Side-chain changes in a minibinder against the Undibacterium UPF0125 protein UNDYM_2776

Target sequence: MVEQINMIVQVCYAGLDRTSLLDVQVPLYATVLQVIQQSGIVQAHPEIDVSVLKVGVFGKLKALDSQLHAGDRIEIYRPLVADPMEARRRRAKKQAET

Starting binder, 79 residues: SPYEYVGPIYEEVEQMEEEGAPPPAIRLMIEMIKDNIERKRKEAEDPEVSEEEKEEKRIAIYYLNRFLKILEELLRRAQ

The two are predicted to dock like this:
């Protein structure tokens, strides 16, 4: 008999209208995308668009096909501002702070 | 530069600082940063981690603590 080994990871999103911090039980070697889809967090936050999603684990950006380890927390970052001028201004300000 | 160490978190904090955020979002960000600091602190004490990696984690902790101060002030003003 072969048992599937699972782990617990978290996924969170600090939305302006509501926030989520969810525990997700997934198989070992689950990817970032698999956890996000299984968690229900995208359904809870309609502004999240998986085609342009930025995520990290403890502050480091991760590709959606990255594998997770037990105890990891996926951080979904809010969508970028749609105004290109605003986005450029933020990048210029941040570069000036180096 | 905070971008080199904790760029995505810095972008979130700066966006909250510029646009404001409701207390629940600020509180979650504070929790995320506190957990990140604790994890990095433990990793920086691991003898299996190179001294260069330990220094990078200490620098990240420095910036994360500064972000906490910003967020705690924002939370205080938003309540």
């Amino acid at each position: 008999m072969v048992e599937q080994i699972n782990m617990i990871v978290q996924v969170c999103y600090a939305g302006l209208d509501r926030t989520s911090l969810l525990d997700v039980q997934v198989p070992l070697y689950a990817t970032v995308l698999q956890v996000i889809q299984q968690s229900g967090i995208v359904q809870a936050h309609p502004e999240i668009d998986v085609s342009v999603l930025k995520v990290g684990v403890f502050g480091k950006l991760k590709a959606l096909d990255s594998q997770l380890h037990a105890g990891d927390r996926i951080e979904i970052y809010r969508p970028l501002v749609a105004d290109p001028m605003e986005a450029r201004r933020r990048r210029a300000k941040k570069q000036a702070e180096t | 530069s905070p971008y080199e160490y904790v760029g995505p978190i810095y972008e979130e904090v700066e966006q909250m600082e510029e646009e404001g955020a409701p207390p629940p979002a600020i509180r979650l960000m504070i929790e995320m940063i506190k957990d990140n600091i604790e994890r990095k602190r433990k990793e920086a004490e691991d003898p299996e981690v190179s001294e260069e990696e330990k220094e990078e984690k200490r620098i990240a902790i420095y910036y994360l603590n500064r972000f906490l101060k910003i967020l705690e002030e924002l939370l205080r003003r938003a309540q």

The site on UNDYM_2776 combined a strand surface (Cys12, Ala14, Thr19, Leu21, Arg73, Glu75), loops around Leu16, Phe58 to Leu61 and Tyr77 to Leu80, and a basic helix carrying Arg90 and Lys94. The binder's first helix ran past target Gly59, Tyr77 and Arg90, while its second lay across the strands and reached target Phe58. All structures and outcomes here were computed rather than measured, so real binding may differ.

Step 1 was E18R, and its predicted binding outcome against the template (the best design so far, here the starting one) was a loss. Binder Glu18, in the first helix, had formed a salt bridge with target Arg90, despite sitting near the like charge of target Glu86. Arginine found no steady partner, so losing that bridge may have been the cost in this background. The template stayed as it was.

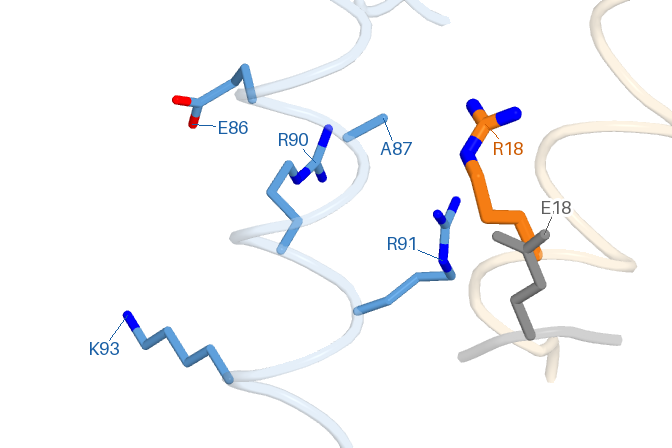
E18R near target Glu86, Arg90 and Lys93, with the old side chain gray, the new one orange and target residues blue. Dashes in these pictures mark polar contacts in a single prediction; only those that persist from model to model count as bonds in the text.

In step 2, L28F was predicted to disfavor binding. Binder Leu28, in the second helix, rested on target Ala14, Thr19 and Leu21. Phenylalanine kept these and added target Cys12, but binder Ala25 came off target Ala14. The larger ring may have propped the helix away from the strands. Leucine stayed.

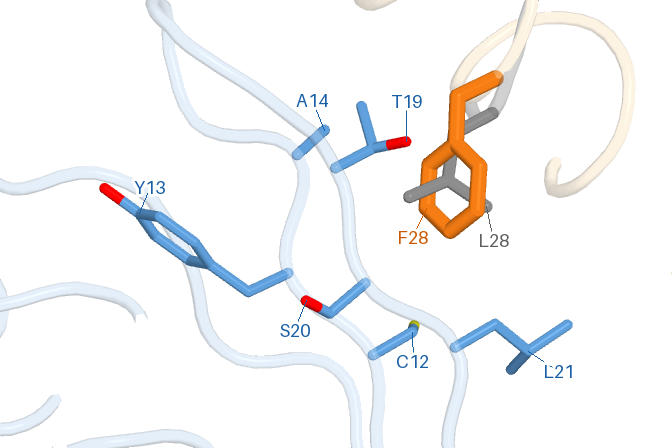
L28F beside target Cys12, Ala14, Thr19 and Leu21.

Step 3 paired E12H with K40Y, and the computed verdict was strongly destabilizing for binding. Binder Glu12 had lain against target Tyr77 and hydrogen-bonded to the backbone of target Arg78, while binder Lys40 bonded to the backbone of target Phe58. The variant could not be placed reliably on the target and was dropped. Disturbing both backbone bonds could explain that, though neither change could be blamed individually.

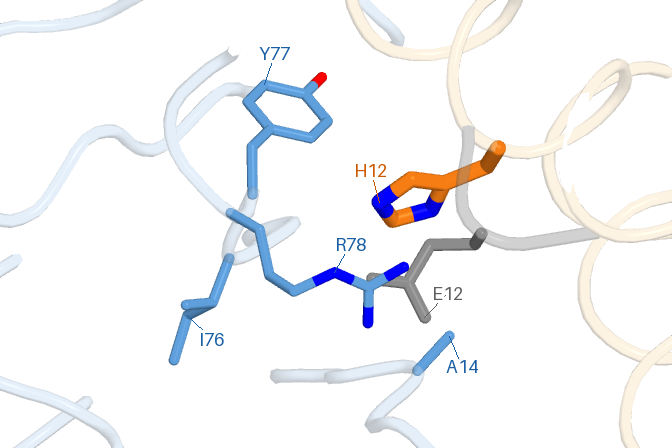
E12H beside target Ile76, Tyr77 and Arg78.

Step 4, K34R with R39H, gave a binder predicted to be tighter than the template. Both changes were in the second helix, where position 34 had no lasting target contact before or after. Binder His39 stayed against target Phe58 but gave up arginine's salt bridge to target Asp72, and binder Met32 lost touch with target Arg73. These contacts did not explain the gain or show which change produced it. Both were carried forward.

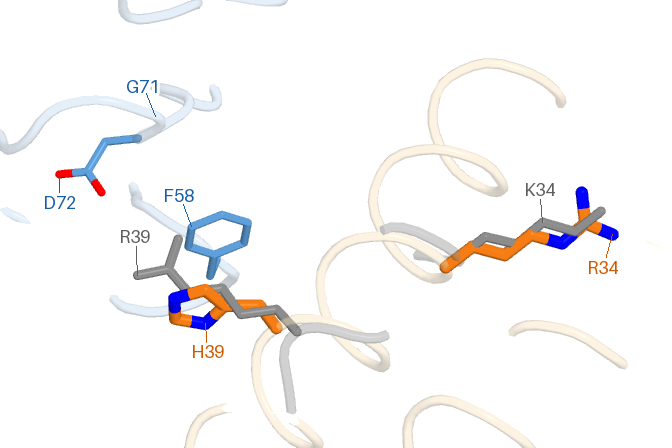
R39H and K34R, with target Phe58, Gly71 and Asp72.

Step 5, A25K, was a large predicted regression from the template. Binder Ala25, early in the second helix, sat directly against target Ala14. With lysine there, no dependable bound arrangement emerged, which suggested too little room for a long, charged side chain. Alanine was retained.

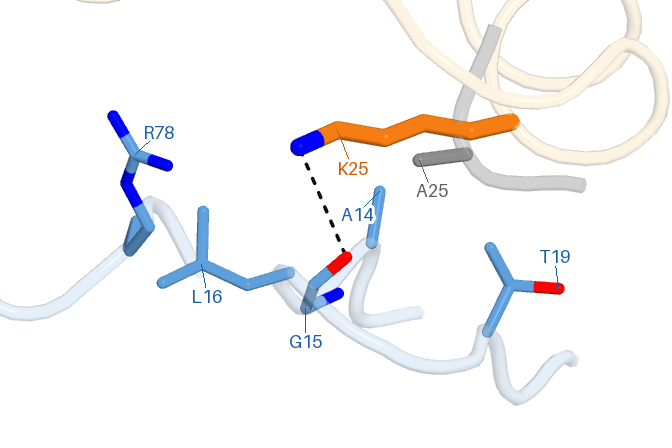
A25K beside target Ala14, Gly15, Leu16 and Thr19.

For E12Q in step 6, the modelled binding outcome was a gain. Binder Gln12 preserved the contact with target Tyr77 and the hydrogen bond to the target's Arg78 backbone, and also leaned on Arg78. A neutral amide can both donate and accept hydrogen bonds and is cheaper to bury than a carboxylate, which may have helped. Elsewhere, binder Leu28 regained contact with target Leu21, and binder Lys57 came near the like charge of target Lys60. E12Q joined the template.

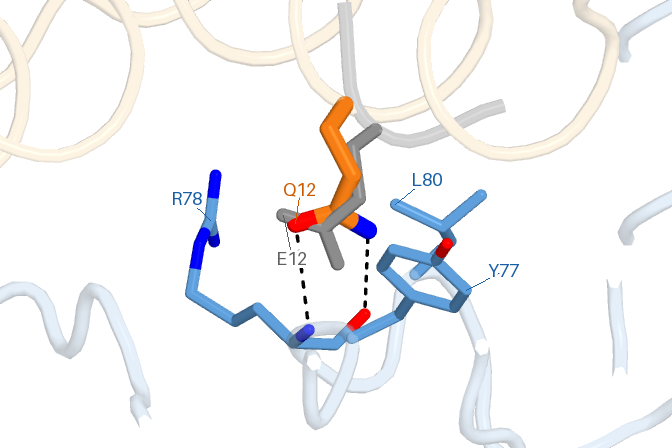
E12Q beside target Tyr77, Arg78 and Leu80.

Step 7 tried E18R on the updated template, where it had a neutral influence on predicted binding. Binder position 18 again lost its salt bridge to target Arg90 and gained nothing steady. The contacts did not show why this cost less than in step 1, but the bridge evidently was not essential. The change was left out.

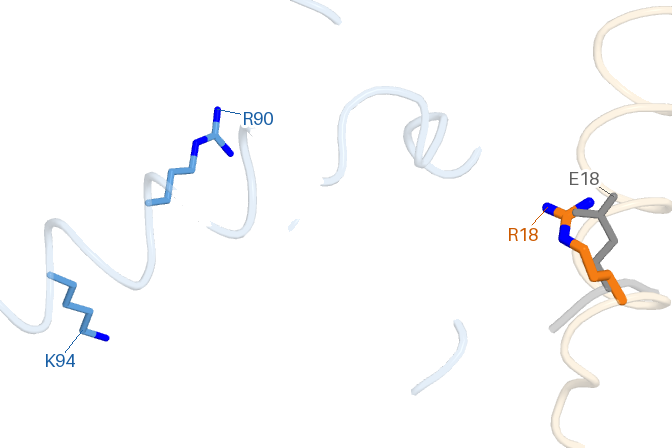
E18R near target Arg90 and Lys94.

Step 8 was E17K, and the computed verdict was neutral for binding. Binder position 17, in the first helix, did not engage the target with either charge. Binder Glu19 picked up a salt bridge to target Arg78 while binder Gln15 lost contact with target Leu80, with no evident net effect. Glutamate stayed.

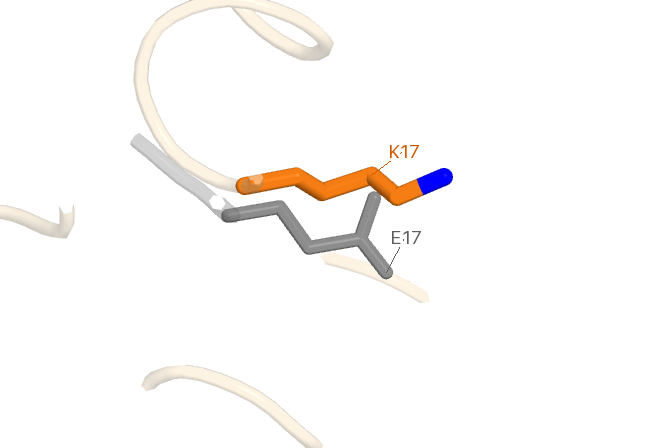
E17K on the binder, with no target residue close enough to draw.

Step 9, A25V with D35I, gave a binder expected to be far looser than the template. Binder Val25 reached beyond target Ala14 to Gly15, Asp17, Arg18 and Thr19. Binder Pro22 shifted from target Leu16 to Asp17, and binder Leu28 left target Leu21. Further along the second helix, Ile35 touched target Phe58 and Arg73 but lacked aspartate's salt bridge to the latter. Crowding at position 25 would fit the A25K result, although this pair did not separate the effects. Neither change was kept.

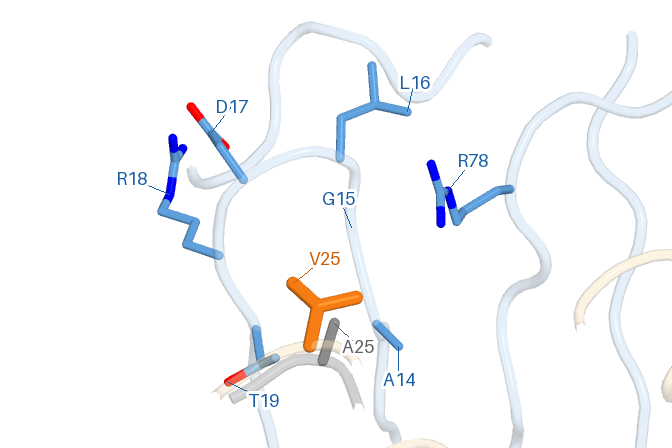
A25V beside the target stretch from Ala14 to Thr19.

Step 10, Q15L, was a predicted improvement on the template. Binder Gln15, in the first helix, had touched target Leu80, whereas leucine lay against both Leu80 and Arg78. The carbon stem of an arginine and a nearby leucine offer a greasy surface, which plausibly suited a nonpolar partner. Binder Glu19 also gained salt bridges to target Arg78 and Arg90, and binder Lys57 was no longer near target Lys60. Q15L was carried forward.

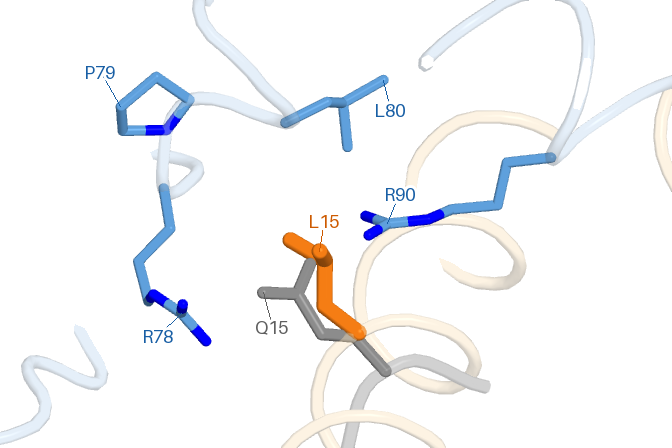
Q15L beside target Arg78, Pro79, Leu80 and Arg90.

For D35G in step 11, the predicted binding outcome was a wash. Binder Asp35 had packed against target Arg73 and formed a salt bridge with it, while glycine only grazed target Phe58 and Arg73. Binder Tyr3 gained contact with target Lys94, and binder Glu14 and Glu18 approached the like charges of target Glu97 and Glu86, respectively. The bridge appeared dispensable, but the template kept aspartate.

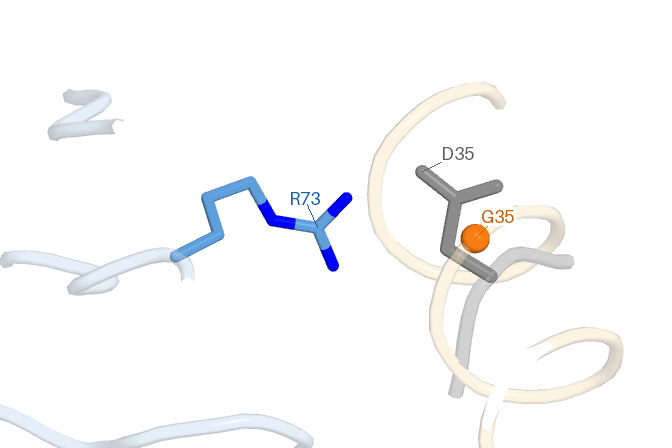
D35G beside target Arg73.

In step 12, E18R together with Y62F had a neutral influence on modelled binding. Binder Arg18 replaced the salt bridge to target Arg90 with a nearby like charge, and position 62, in the binder's third helix, had no regular target contact with either ring. Water may have screened the repulsion between the arginines. Neither change was adopted.

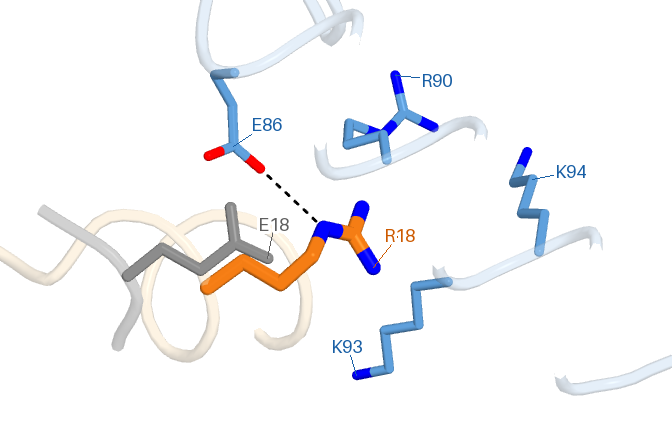
E18R near target Glu86, Arg90, Lys93 and Lys94.

Step 13 combined I9K and M32Y, and the predicted verdict was strongly destabilizing for binding. Binder Ile9 had covered target Gly59, and binder Met32 had lain on target Cys12 and Glu75. The variant had no trustworthy placement on the target and was discarded. Either a charge in a close nonpolar contact or a rigid ring in place of flexible methionine could have been responsible.

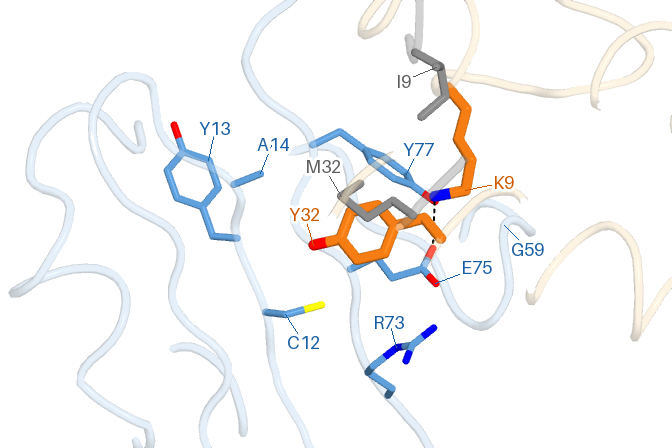
M32Y and I9K, with target Cys12, Gly59, Arg73 and Glu75.

Step 14, P8F with Y10L, left the binder far looser than the template in the prediction. Binder Pro8 had nestled against target Leu61 and Tyr77, and phenylalanine extended to target Lys54 and Leu80 as well. Binder position 10 had no steady contact either way. Binder Glu4 and Tyr5 moved onto the target's Gly59 to Leu61 loop, but binder Ile9 lost target Gly59, binder Leu15 lost target Leu80, and binder Asn36 lost its hydrogen bond to the target's Phe58 backbone. The bulky ring may have shifted the binder, though Y10L could have contributed. Both were dropped.

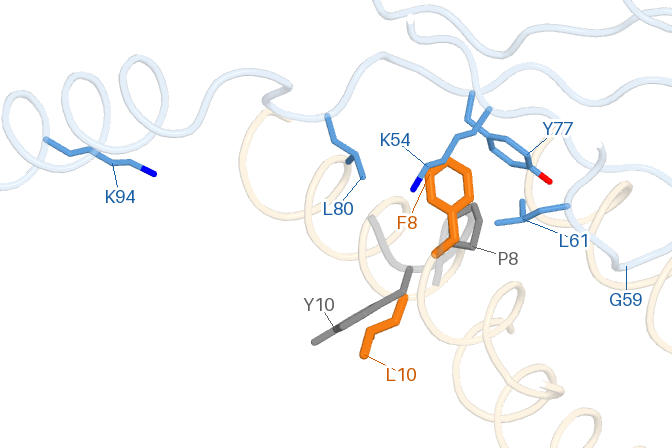
P8F and Y10L, with target Lys54, Leu61, Tyr77 and Leu80.

Step 15, D35W, brought essentially no predicted change from the template. Binder Trp35 gave up the salt bridge to target Arg73 and rested on target Phe58 and Arg73. Since glycine and tryptophan both fared about as well as aspartate, this position seemed permissive in size and charge. Aspartate remained.

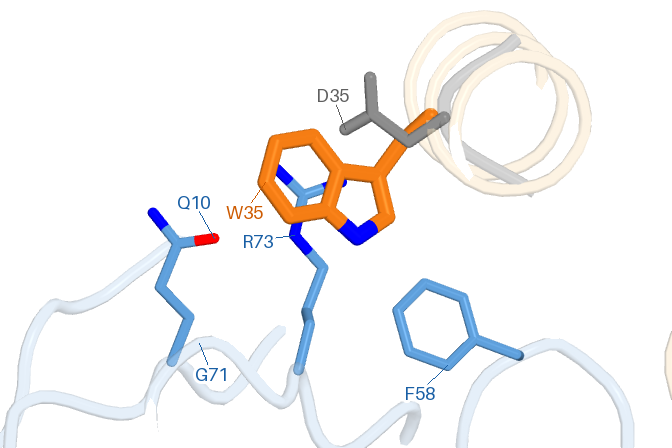
D35W beside target Gln10, Phe58 and Arg73.

For Y3H with L28I in step 16, the computed binding outcome was a loss. Position 3, in the binder's opening loop, held no steady contact in the template or the variant. Binder Ile28 kept target Ala14 and Thr19 but exchanged Leu21 for Cys12. Isoleucine branches closer to the backbone and may have fitted the strands less well, although its effect was not isolated. The template was unchanged.

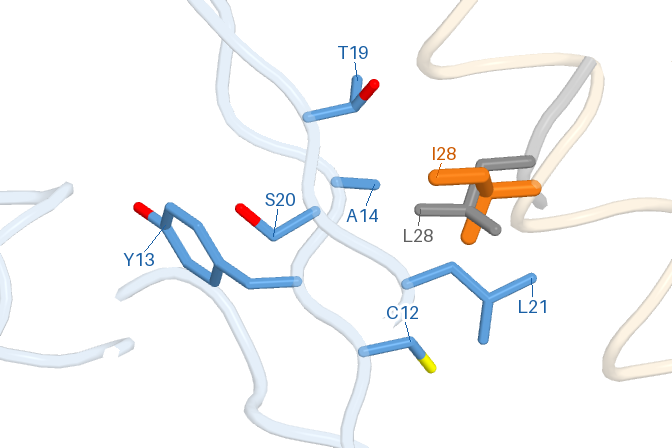
L28I beside target Cys12, Ala14, Thr19 and Leu21.

In step 17, L15Q with H39R, both returns to starting residues, was predicted to disfavor binding. Binder Gln15 kept target Leu80 and hydrogen-bonded to the backbone of target Pro79, but left target Arg78, as did binder Glu19. Binder Arg39 stayed on target Phe58 and recovered its salt bridge to target Asp72. The loss agreed with the preference for leucine in step 10 and left the contribution of position 39 unresolved. Neither reversal was kept.

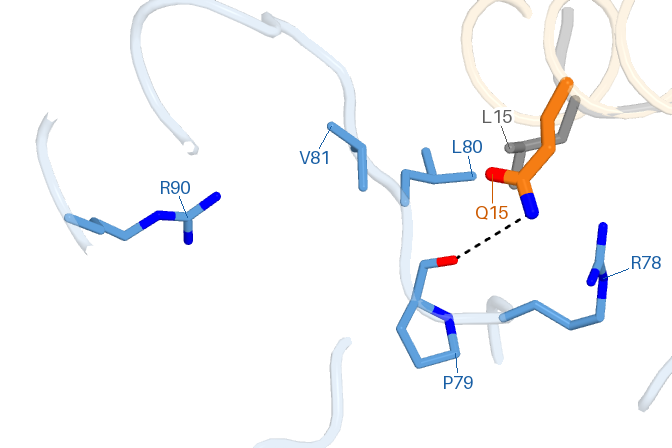
L15Q beside target Arg78, Pro79 and Leu80.

Step 18 was A25N, and the modelled verdict was strongly destabilizing for binding. Binder Asn25 kept target Ala14 and added a contact with target Thr19 and a hydrogen bond to the backbone of target Gly15. However, binder Pro22 came off target Leu16, and binder Asp35 no longer packed against target Arg73. As with the valine variant, the extra contacts seemed to come at the expense of how the helix was seated. Alanine stayed.

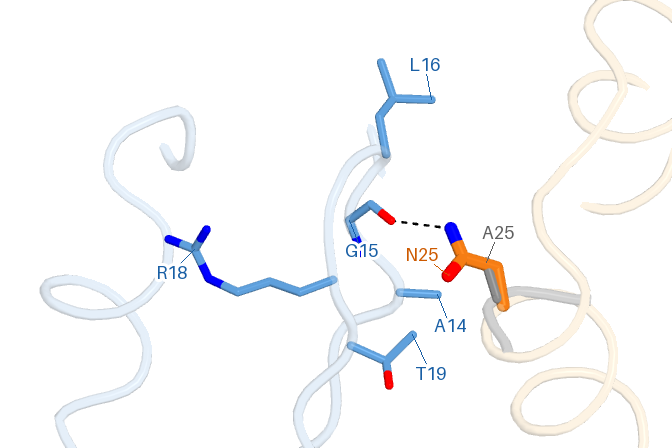
A25N beside target Ala14, Gly15, Leu16 and Thr19.

Step 19, E18K, gave a binder expected to be on par with the template. Binder Lys18 found no regular partner, so the bridge to target Arg90 disappeared. Binder Glu19 also lost its bridge to that arginine, and binder Leu15 lost target Leu80. This again suggested that pairing with target Arg90 mattered little in this template. The change was not taken up.

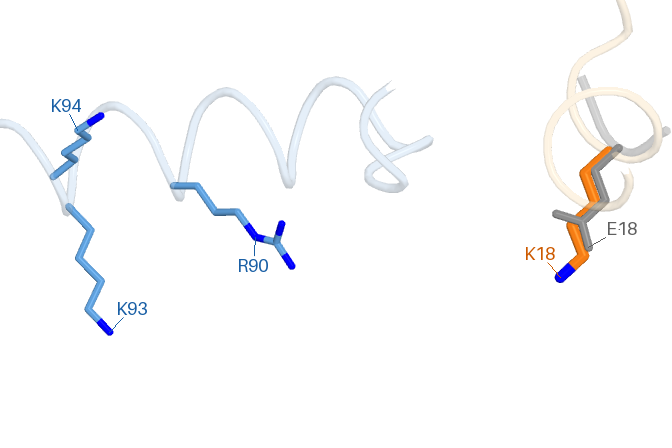
E18K near target Arg90, Lys93 and Lys94.

The best design overall was the template from step 10, carrying E12Q, Q15L, K34R and R39H. Its predicted binding was far better than that of the start, and its interface was modelled with confidence.

Final binder: SPYEYVGPIYEQVELMEEEGAPPPAIRLMIEMIRDNIEHKRKEAEDPEVSEEEKEEKRIAIYYLNRFLKILEELLRRAQ

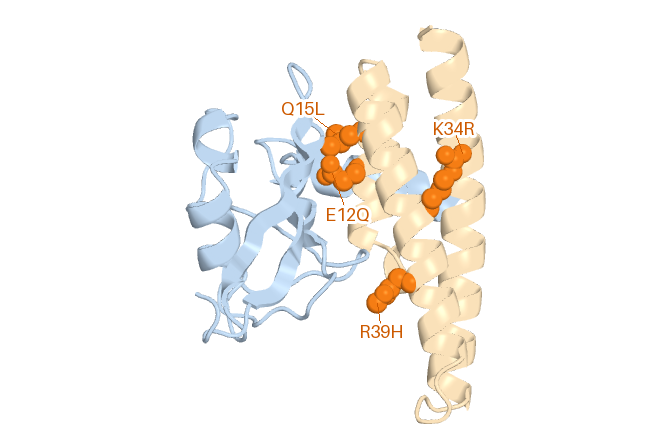
The whole final complex, with the target pale blue, the binder pale orange and the side chains changed from the start as orange spheres.

On the binder's first helix, the predictions favored uncharged side chains facing the target's Tyr77 to Leu80 loop: glutamine at 12 to hydrogen-bond with the backbone of target Arg78, and leucine at 15 to cover target Arg78 and Leu80. On the second helix they favored a close fit to the strands, with a small alanine at 25 against target Ala14 and leucine at 28 over target Ala14, Thr19 and Leu21. Binder His39, against target Phe58, was supported only as a pair with binder Arg34.

The interface also rested on binder Pro8, Ile9 and Met32 for packing, and on binder Asn36 and Lys40 for hydrogen bonds to the target's Phe58 backbone. Keeping them looked prudent, although Asn36 was never varied and the others were changed only in pairs, all with large predicted losses. Binder positions 17 and 35 were tolerant, as was 18 in the later templates, so a visible salt bridge was a weak guide to importance. Above all, the predictions argued against anything larger than alanine at 25, against phenylalanine at 28 and, less certainly, against aromatic rings at 8 and 32. Added bulk in those places tended to displace existing contacts or unsettle the whole modelled complex.